A helical minibinder against mannose-1-phosphate guanylyltransferase/mannose-6-phosphate isomerase

We start with a 71-residue minibinder that lays two helices across the strands of its target, mannose-1-phosphate guanylyltransferase/mannose-6-phosphate isomerase, or possibly one domain of that protein.

Target: MGDIDRLAAVIRDERPWGGFERFTLNETSTVKIIDVAPGQRLSLQRHKSRDELWVALDPGCVFEIDGERTEPDVGDRVLIRAGQTHRLSSSGPATRILEIAFGHFDEDDIERLEDAYGRS

Starting binder: GSETKEKLEQIESAFKVVERVMEYLAEKAKSPEQRERDEKAIDQAIRALEQLYEALKAKADEEAEEDEENG

Computed backbone of the complex, before any changes:
């Protein structure tokens, strides 16, 4: 049996904007597939000490990084450095990204700057 | 420094997990067309990790040289 079979089970988490499958948490990295429902958007966020790699898996992704809005093609990627503001949204269709966050996840590391769903 | 080395290790671990992600997506795909799209996108993720790894490795080598000069 391969060592991959010993990894944590995939976890599904449902959110108002869609949800994500998480493949690891707080090992050497956190790996997720994030899905965004049609027309929805996530909170604008900033992390103090964590870098993230985003890869578009479907058309319809909108990346907002440090105020710059782009609409990546499938397979396009961006590295988000600690301190940069970022938000993922859909331009219309349901869409997905692969997210790889490097390092330890900590809720105190997250600063939410705009919350589309009433969280402050 | 040790921060750059930690990031290299994090990227190495991510390569293994991305293979698992690809297998998961293949099991979940509803059509051959979706499977093909998923595979192409994951290949791009692997390429991005390779590029990031190479950049960070060059930085780590530079930091090791600076430490020797300052020692």
């Amino acid at each position: 049996m391969g060592d991959i079979d010993r990894l944590a089970a995939v976890i599904r988490d449902e959110r108002p904007w869609g949800g994500f499958e998480r493949f690891t948490l707080n090992e050497t990295s956190t790996v997720k597939i994030i899905d965004v429902a049609p027309g929805q958007r996530l909170s604008l966020q900033r992390h103090k000490s964590r870098d993230e790699l985003w890869v578009a898996l479907d058309p319809g992704c909108v990346f907002e990084i440090d105020g710059e809005r782009t609409e990546p093609d499938v397979g396009d990627r961006v590295l988000i450095r600690a301190g940069q503001t970022h938000r993922l949204s859909s331009s219309g269709p349901a869409t997905r990204i692969l997210e790889i966050a490097f390092g330890h996840f900590d809720e105190d590391d997250i600063e939410r700057l705009e919350d589309a769903y009433g969280r402050s | 420094g040790s921060e750059t080395k930690e990031k290299l290790e994090q990227i190495e671990s991510a390569f293994k997990v991305v293979e698992r992600v690809m297998e998961y997506l293949a099991e979940k795909a509803k059509s051959p067309e979706q499977r093909e799209r998923d595979e192409k996108a994951i290949d791009q993720a692997i390429r991005a990790l390779e590029q990031l790894y190479e950049a960070l490795k060059a930085k780590a080598d530079e930091e090791a040289e600076e430490d020797e000069e300052n020692g």

All the structures and outcomes here are model predictions, and experiments might tell a different story.

The binder's first helix runs over target F102, I100, V31, I33 and F23, and its second covers target L53, V55, L57 and L79. Around this hydrophobic surface, binder K7 forms a salt bridge with target D51, binder D38 forms another with target R96, and binder Q44 and Q51 hydrogen-bond to target R77. Every edit is to the binder, and each mutant is built on the running best and compared with it.

Our first mutant, E19W, scores about level with the start. Neither glutamate nor tryptophan makes steady contact from this spot on the first helix, so the large ring seems to have nothing to bury itself against. We keep E19.

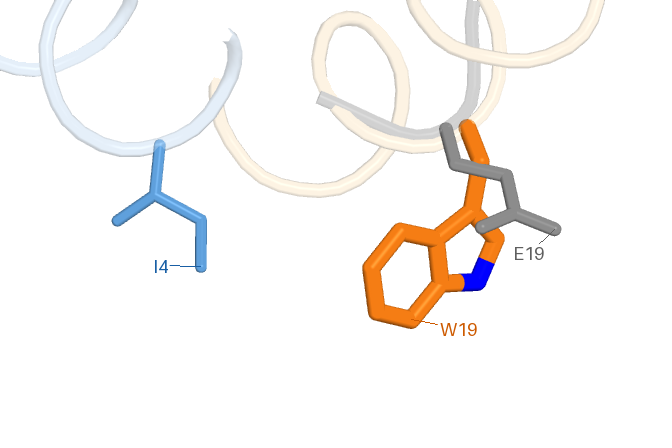
E19W near target I4, with the old side chain gray, the new one orange and target residues blue. In every panel, a dashed line is a polar contact in that particular model; the discussion ignores those that don't recur across predictions.

Next come Y24H and L49V, and predicted affinity falls. On the first helix, Y24 lies against target V10, E21 and F23; histidine adds a hydrogen bond to E21 but loses V10. On the second, L49 reaches target L53, I100 and F102, while the shorter valine reaches only L53. Binder K28 gains a salt bridge to target E21, but the new polar contacts apparently cannot repay the lost packing. Both edits are dropped.

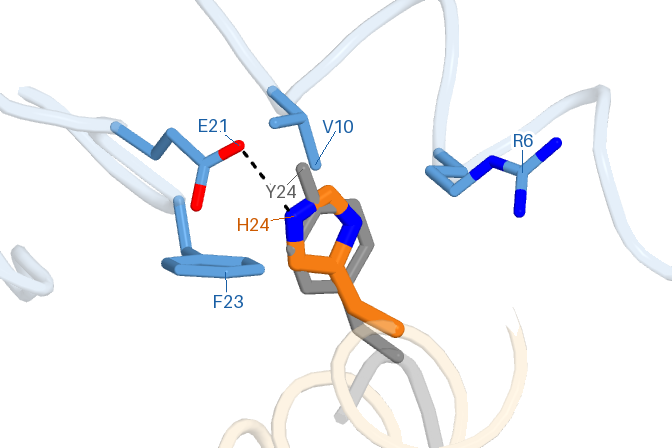
Y24H among target R6, V10, E21 and F23.

I42M, on the second helix, is predicted to strengthen binding. Isoleucine only grazes target L98, whereas the longer, flexible methionine settles against it. That extra hydrophobic contact is the likely reason, and the gain comes even though binder K7 loses its salt bridge to target D51. This becomes the running best.

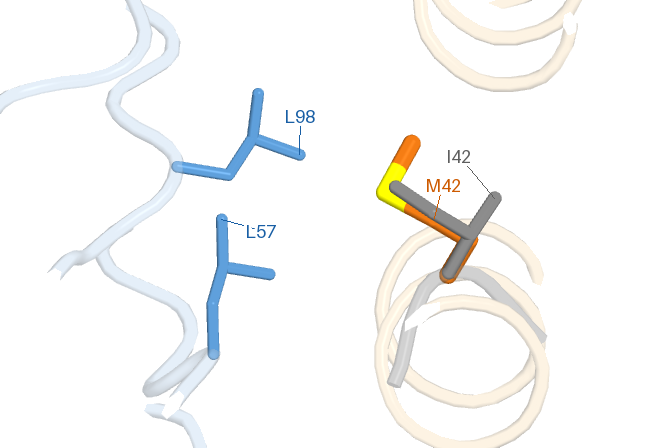
I42M beside target L57 and L98.

With A41T and Q44L, the mutant scores far below the running best, and the model cannot place it reliably. Before the edits, A41 rests on target L57, and Q44 lies over target G75 while hydrogen-bonding to R77. Threonine may crowd a close fit, and leucine cannot make that hydrogen bond, but we cannot separate the two effects. Neither is kept.

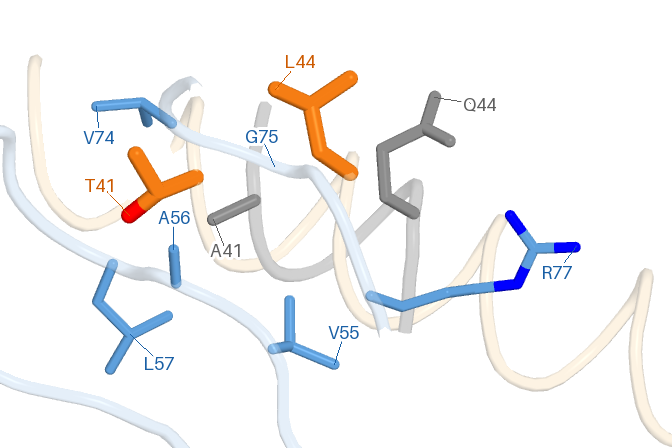
A41T and Q44L with target V55, A56, L57, V74, G75 and R77.

D38A with L49R is expected to reduce affinity sharply, again leaving no trustworthy pose. Alanine removes the charge that pairs with target R96, and arginine puts a charge where leucine meets target L53, I100 and F102. Either could be costly, and we discard both.

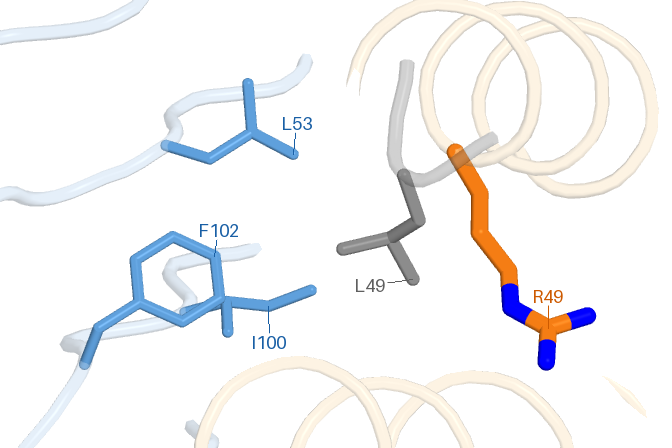
L49R laid onto the earlier pose, with target L53, I100 and F102.

Predicted affinity falls steeply for E9K and V21A, both on the first helix. Position 9 only brushes target T28 with either charge. V21, however, touches target F23 and I33, and alanine retains just F23. Across the interface, binder A48 loses target L53 and binder L49 loses target F102. A gap in the hydrophobic core is a plausible cause, though the charge reversal may contribute. The running best stands.

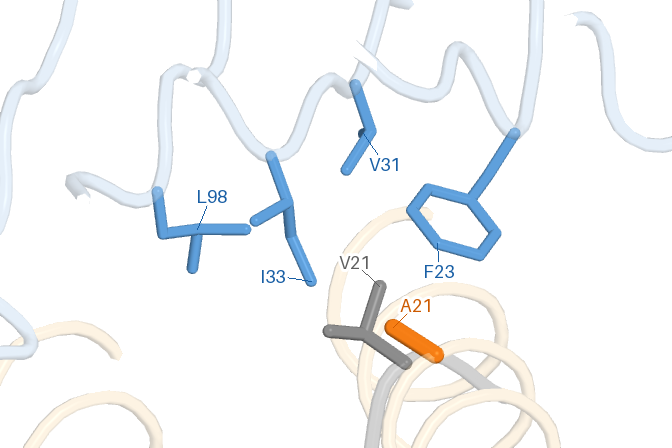
V21A facing target F23, V31, I33 and L98.

The pair K7Y and S13H is expected to enhance affinity. K7 has no steady partner by now, whereas tyrosine hydrogen-bonds to target D51 and lies against both D51 and F102. Further along the first helix, S13 offers one hydrogen bond, to target T28. Histidine instead rests on target T24 and T28 and hydrogen-bonds to target E27 and S29, including the S29 backbone. Rings with polar groups seem to suit this partly polar rim, although neither edit can claim the credit alone. Both go forward.

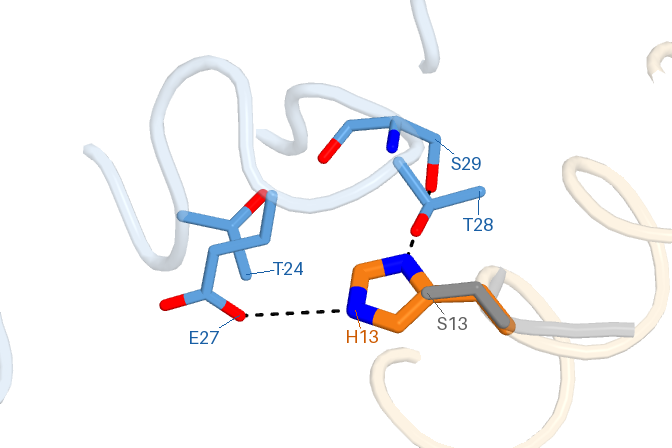
S13H beside target T24, E27, T28 and S29.

Y24Q together with E27K is predicted to weaken binding. Glutamine keeps target V10 and F23 but lets go of E21, and binder position 27 has no steady contact before or after. Binder H13 and Q44 lose hydrogen bonds to target E27 and R77, while binder Q10 gains one to the target T28 backbone and binder K28 pairs with target E21. Losing the broad aromatic face may be what matters, and we keep neither edit.

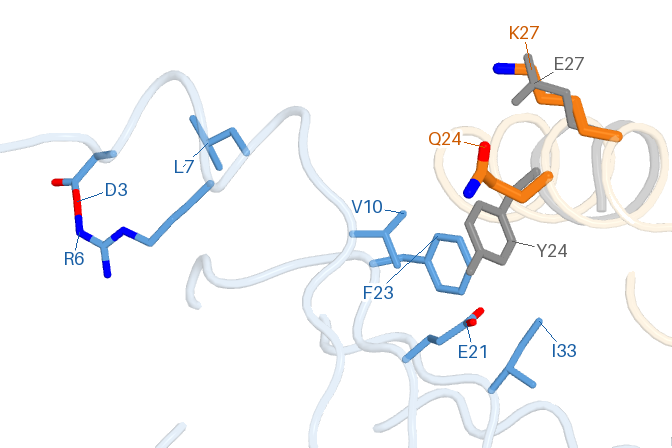
Y24Q and E27K with target D3, R6, L7, V10, E21, F23 and I33.

Now take Y24W with L52M: predicted affinity rises. Tryptophan holds on to target E21 and F23 and trades V10 for I33. On the second helix, methionine keeps leucine's contact with target F102 and adds L79. Binder Q10 also gains a hydrogen bond to the target T28 backbone, while binder L49 loses target L53. Better coverage of the hydrophobic surface could explain the result, and this pair joins the running best.

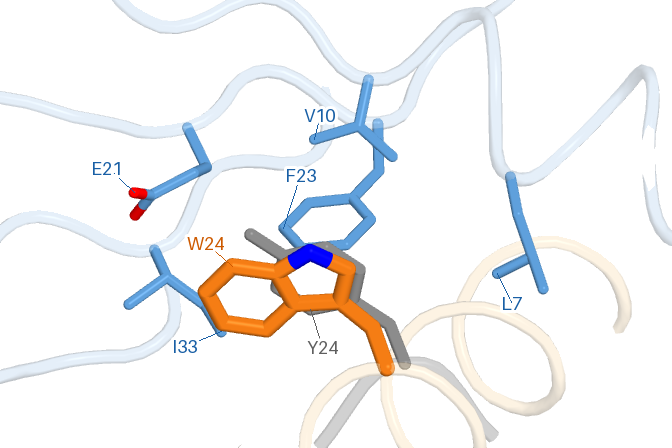
Y24W among target L7, V10, E21, F23 and I33.

The mutant carrying R37I and A41T scores far below the running best, with no dependable placement on the target. R37 had been lying against target V74, and A41 against target L57. Both replacements branch close to the backbone, which can be awkward in a helix. A41T has now appeared in two large losses, which casts suspicion on it without isolating it. We set both edits aside.

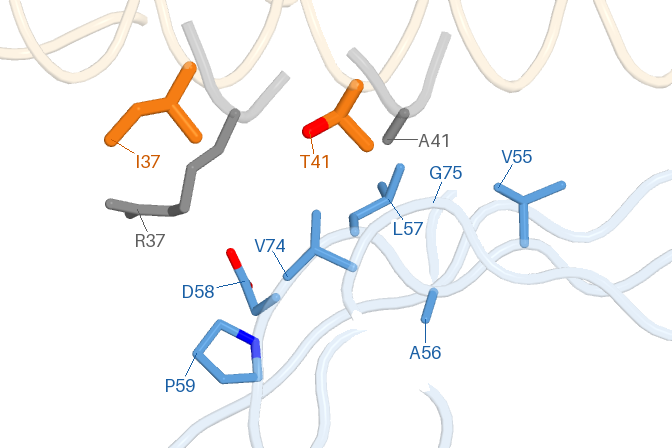
A41T and R37I with target V55, A56, L57, D58, P59, V74 and G75.

D38N and Q44Y are predicted to weaken binding greatly. Asparagine turns the salt bridge with target R96 into a hydrogen bond from a neutral group. Tyrosine still covers target G75 but makes no bond to R77. Binder Q10 also loses its bonds to the backbone of target T28 and G103. Some packing is gained and some lost, but the weakened polar anchors look like the larger change. Neither edit stays.

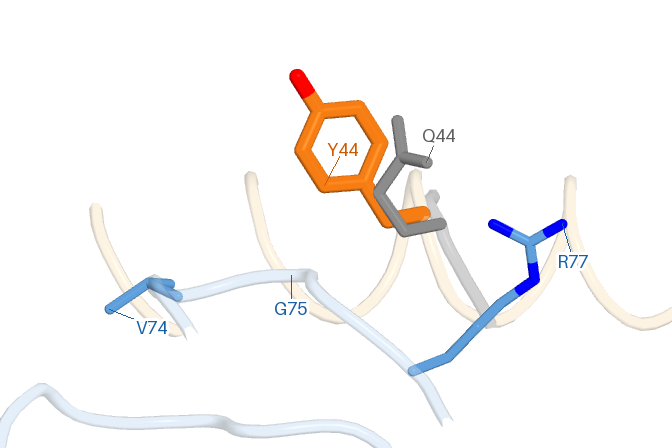
Q44Y near target V74, G75 and R77.

For W24Y with Q51E, predicted affinity hardly moves. The restored tyrosine touches target V10, E21, F23 and I33 and hydrogen-bonds to E21. Glutamate converts the hydrogen bond between binder position 51 and target R77 into a salt bridge. Unless the edits cancel, either large ring serves at 24, and the added charge buys little. We stay with W24 and Q51.

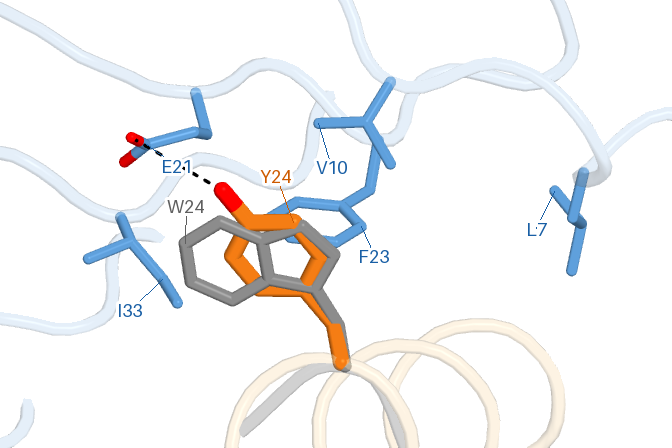
W24Y among target L7, V10, E21, F23 and I33.

R20L scores about the same as the running best. Arginine, on the first helix, only skims target L7 and F23. Leucine makes fuller contact with both and with target R6, and binder W24 picks up L7 too. These added contacts bring no clear benefit, perhaps because they lie at the edge of the site. R20 remains.

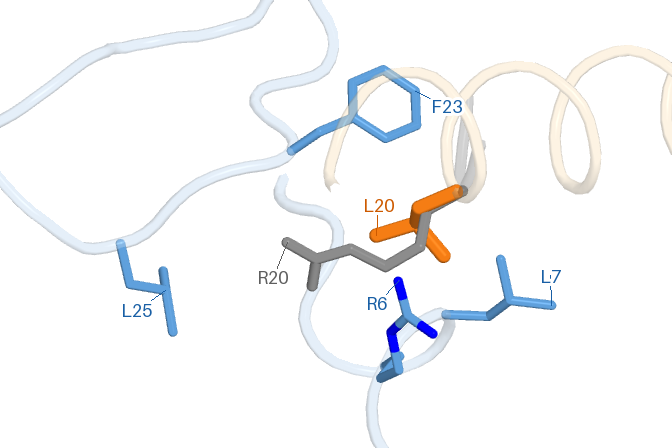
R20L near target R6, L7, F23 and L25.

Combining V17I and Q44L is expected to reduce affinity by a wide margin. On the first helix, isoleucine keeps valine's contact with target V31 and adds target L7 and T24. L44 stays over target G75 but cannot hydrogen-bond to R77. Binder A48 loses target L53, while binder M52 gains it and binder A14 gains target I100. The missing R77 bond is a recurring suspect, though isoleucine may also crowd its site. We drop the pair.

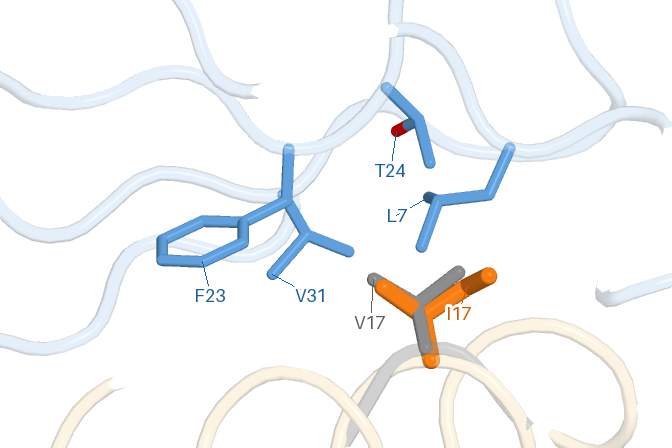
V17I among target L7, F23, T24 and V31.

With Q10Y and M42F, predicted affinity falls a long way. Q10 hydrogen-bonds to the backbone of target T28 and G103. Tyrosine gives up both bonds, although it lies against target T28, F102 and G103 and its own backbone bonds to target S29. Phenylalanine keeps methionine's contact with target L98 and adds L57. Binder W24 loses target I33, while a few contacts appear elsewhere. The rigid rings may fit less well than the flexible chains, but the contacts alone do not explain so large a loss. Neither is retained.

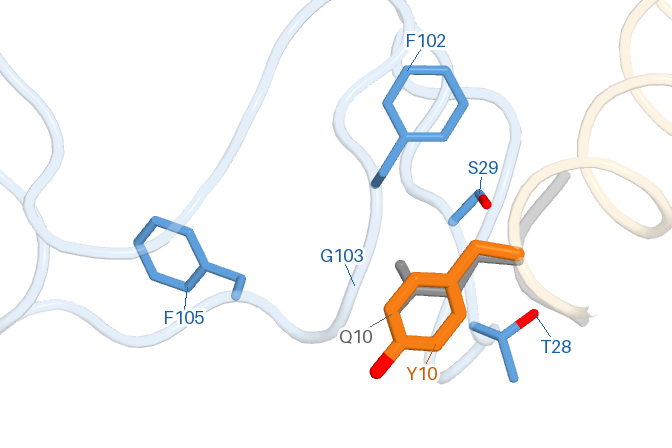
Q10Y with target T28, S29, F102, G103 and F105.

R20H and A45R are predicted to weaken binding severely, and the model finds no convincing pose. R20 only skims the target and has already tolerated leucine. A45 sits on the second helix, just touching the hydrophobic target residues V55 and L98. A long, charged arginine there is the likelier problem, though untested alone. The running best is unchanged.

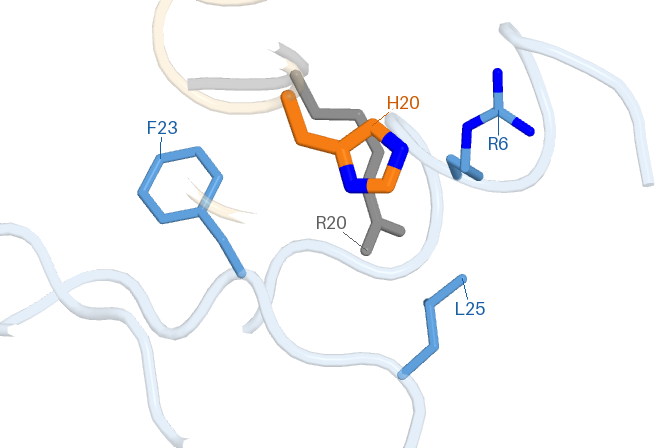
R20H laid onto the earlier pose, near target R6, F23 and L25.

The mutant with W24N and Q44I scores far below the running best, and the binder shifts on the target. The small, polar asparagine keeps none of tryptophan's contacts with target E21, F23 and I33. Isoleucine touches target G75 but offers R77 no hydrogen bond. Binder V21 also loses target F23, and binder Q10 its bond to the target T28 backbone. Loosening both helices at once probably lets the pose slip, and we discard both edits.

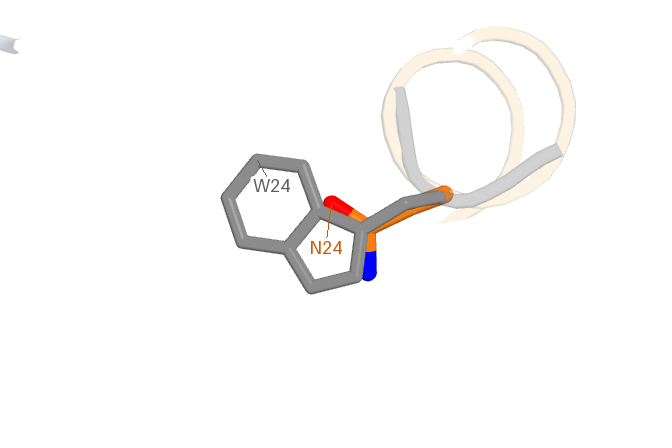
W24N with the old binder laid onto the new pose, where no target residue is close enough to be drawn.

The best design overall carries K7Y, S13H, Y24W, I42M and L52M. It scores far above the start, and its interface is modelled with confidence.

Final binder: GSETKEYLEQIEHAFKVVERVMEWLAEKAKSPEQRERDEKAMDQAIRALEQMYEALKAKADEEAEEDEENG

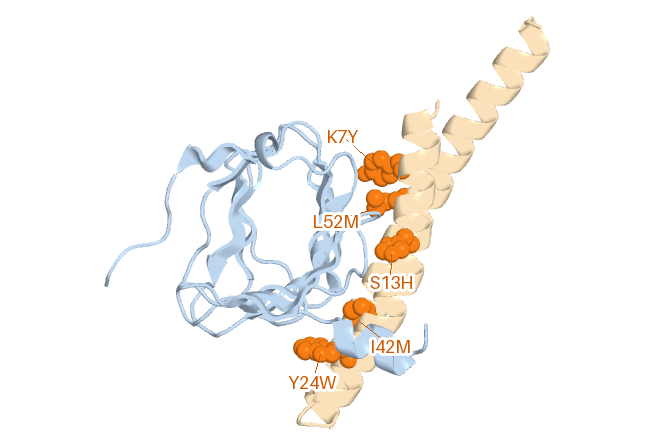
The final complex, with the target pale blue, the binder pale orange and the side chains that differ from the start as orange spheres.

So what does this target want? The predictions favor a well-filled hydrophobic center: binder V17 on target V31, V21 on F23 and I33, L49 on I100 and F102, and flexible methionines at 42 and 52 reaching L98 and L79. Binder position 24 does best with a large aromatic, tryptophan or tyrosine, over target E21 and F23. Only I42M improves the prediction as a lone edit, so the other preferences rest on pairs.

Around that center, the predictions favor side chains that can bond as well as pack: binder Y7 at target D51, H13 at T28 and S29, and Q10 at the backbone of T28 and G103. On the second helix, they favor keeping D38 opposite target R96 and Q44 opposite R77, since every mutant that replaces either fares much worse, while position 51 accepts glutamine or glutamate. They argue against enlarging the alanines at binder 41 and 45, shrinking 21, 24 or 49, or putting charge into the hydrophobic center. Extra hydrophobic surface at binder 19 or 20 brings no predicted gain.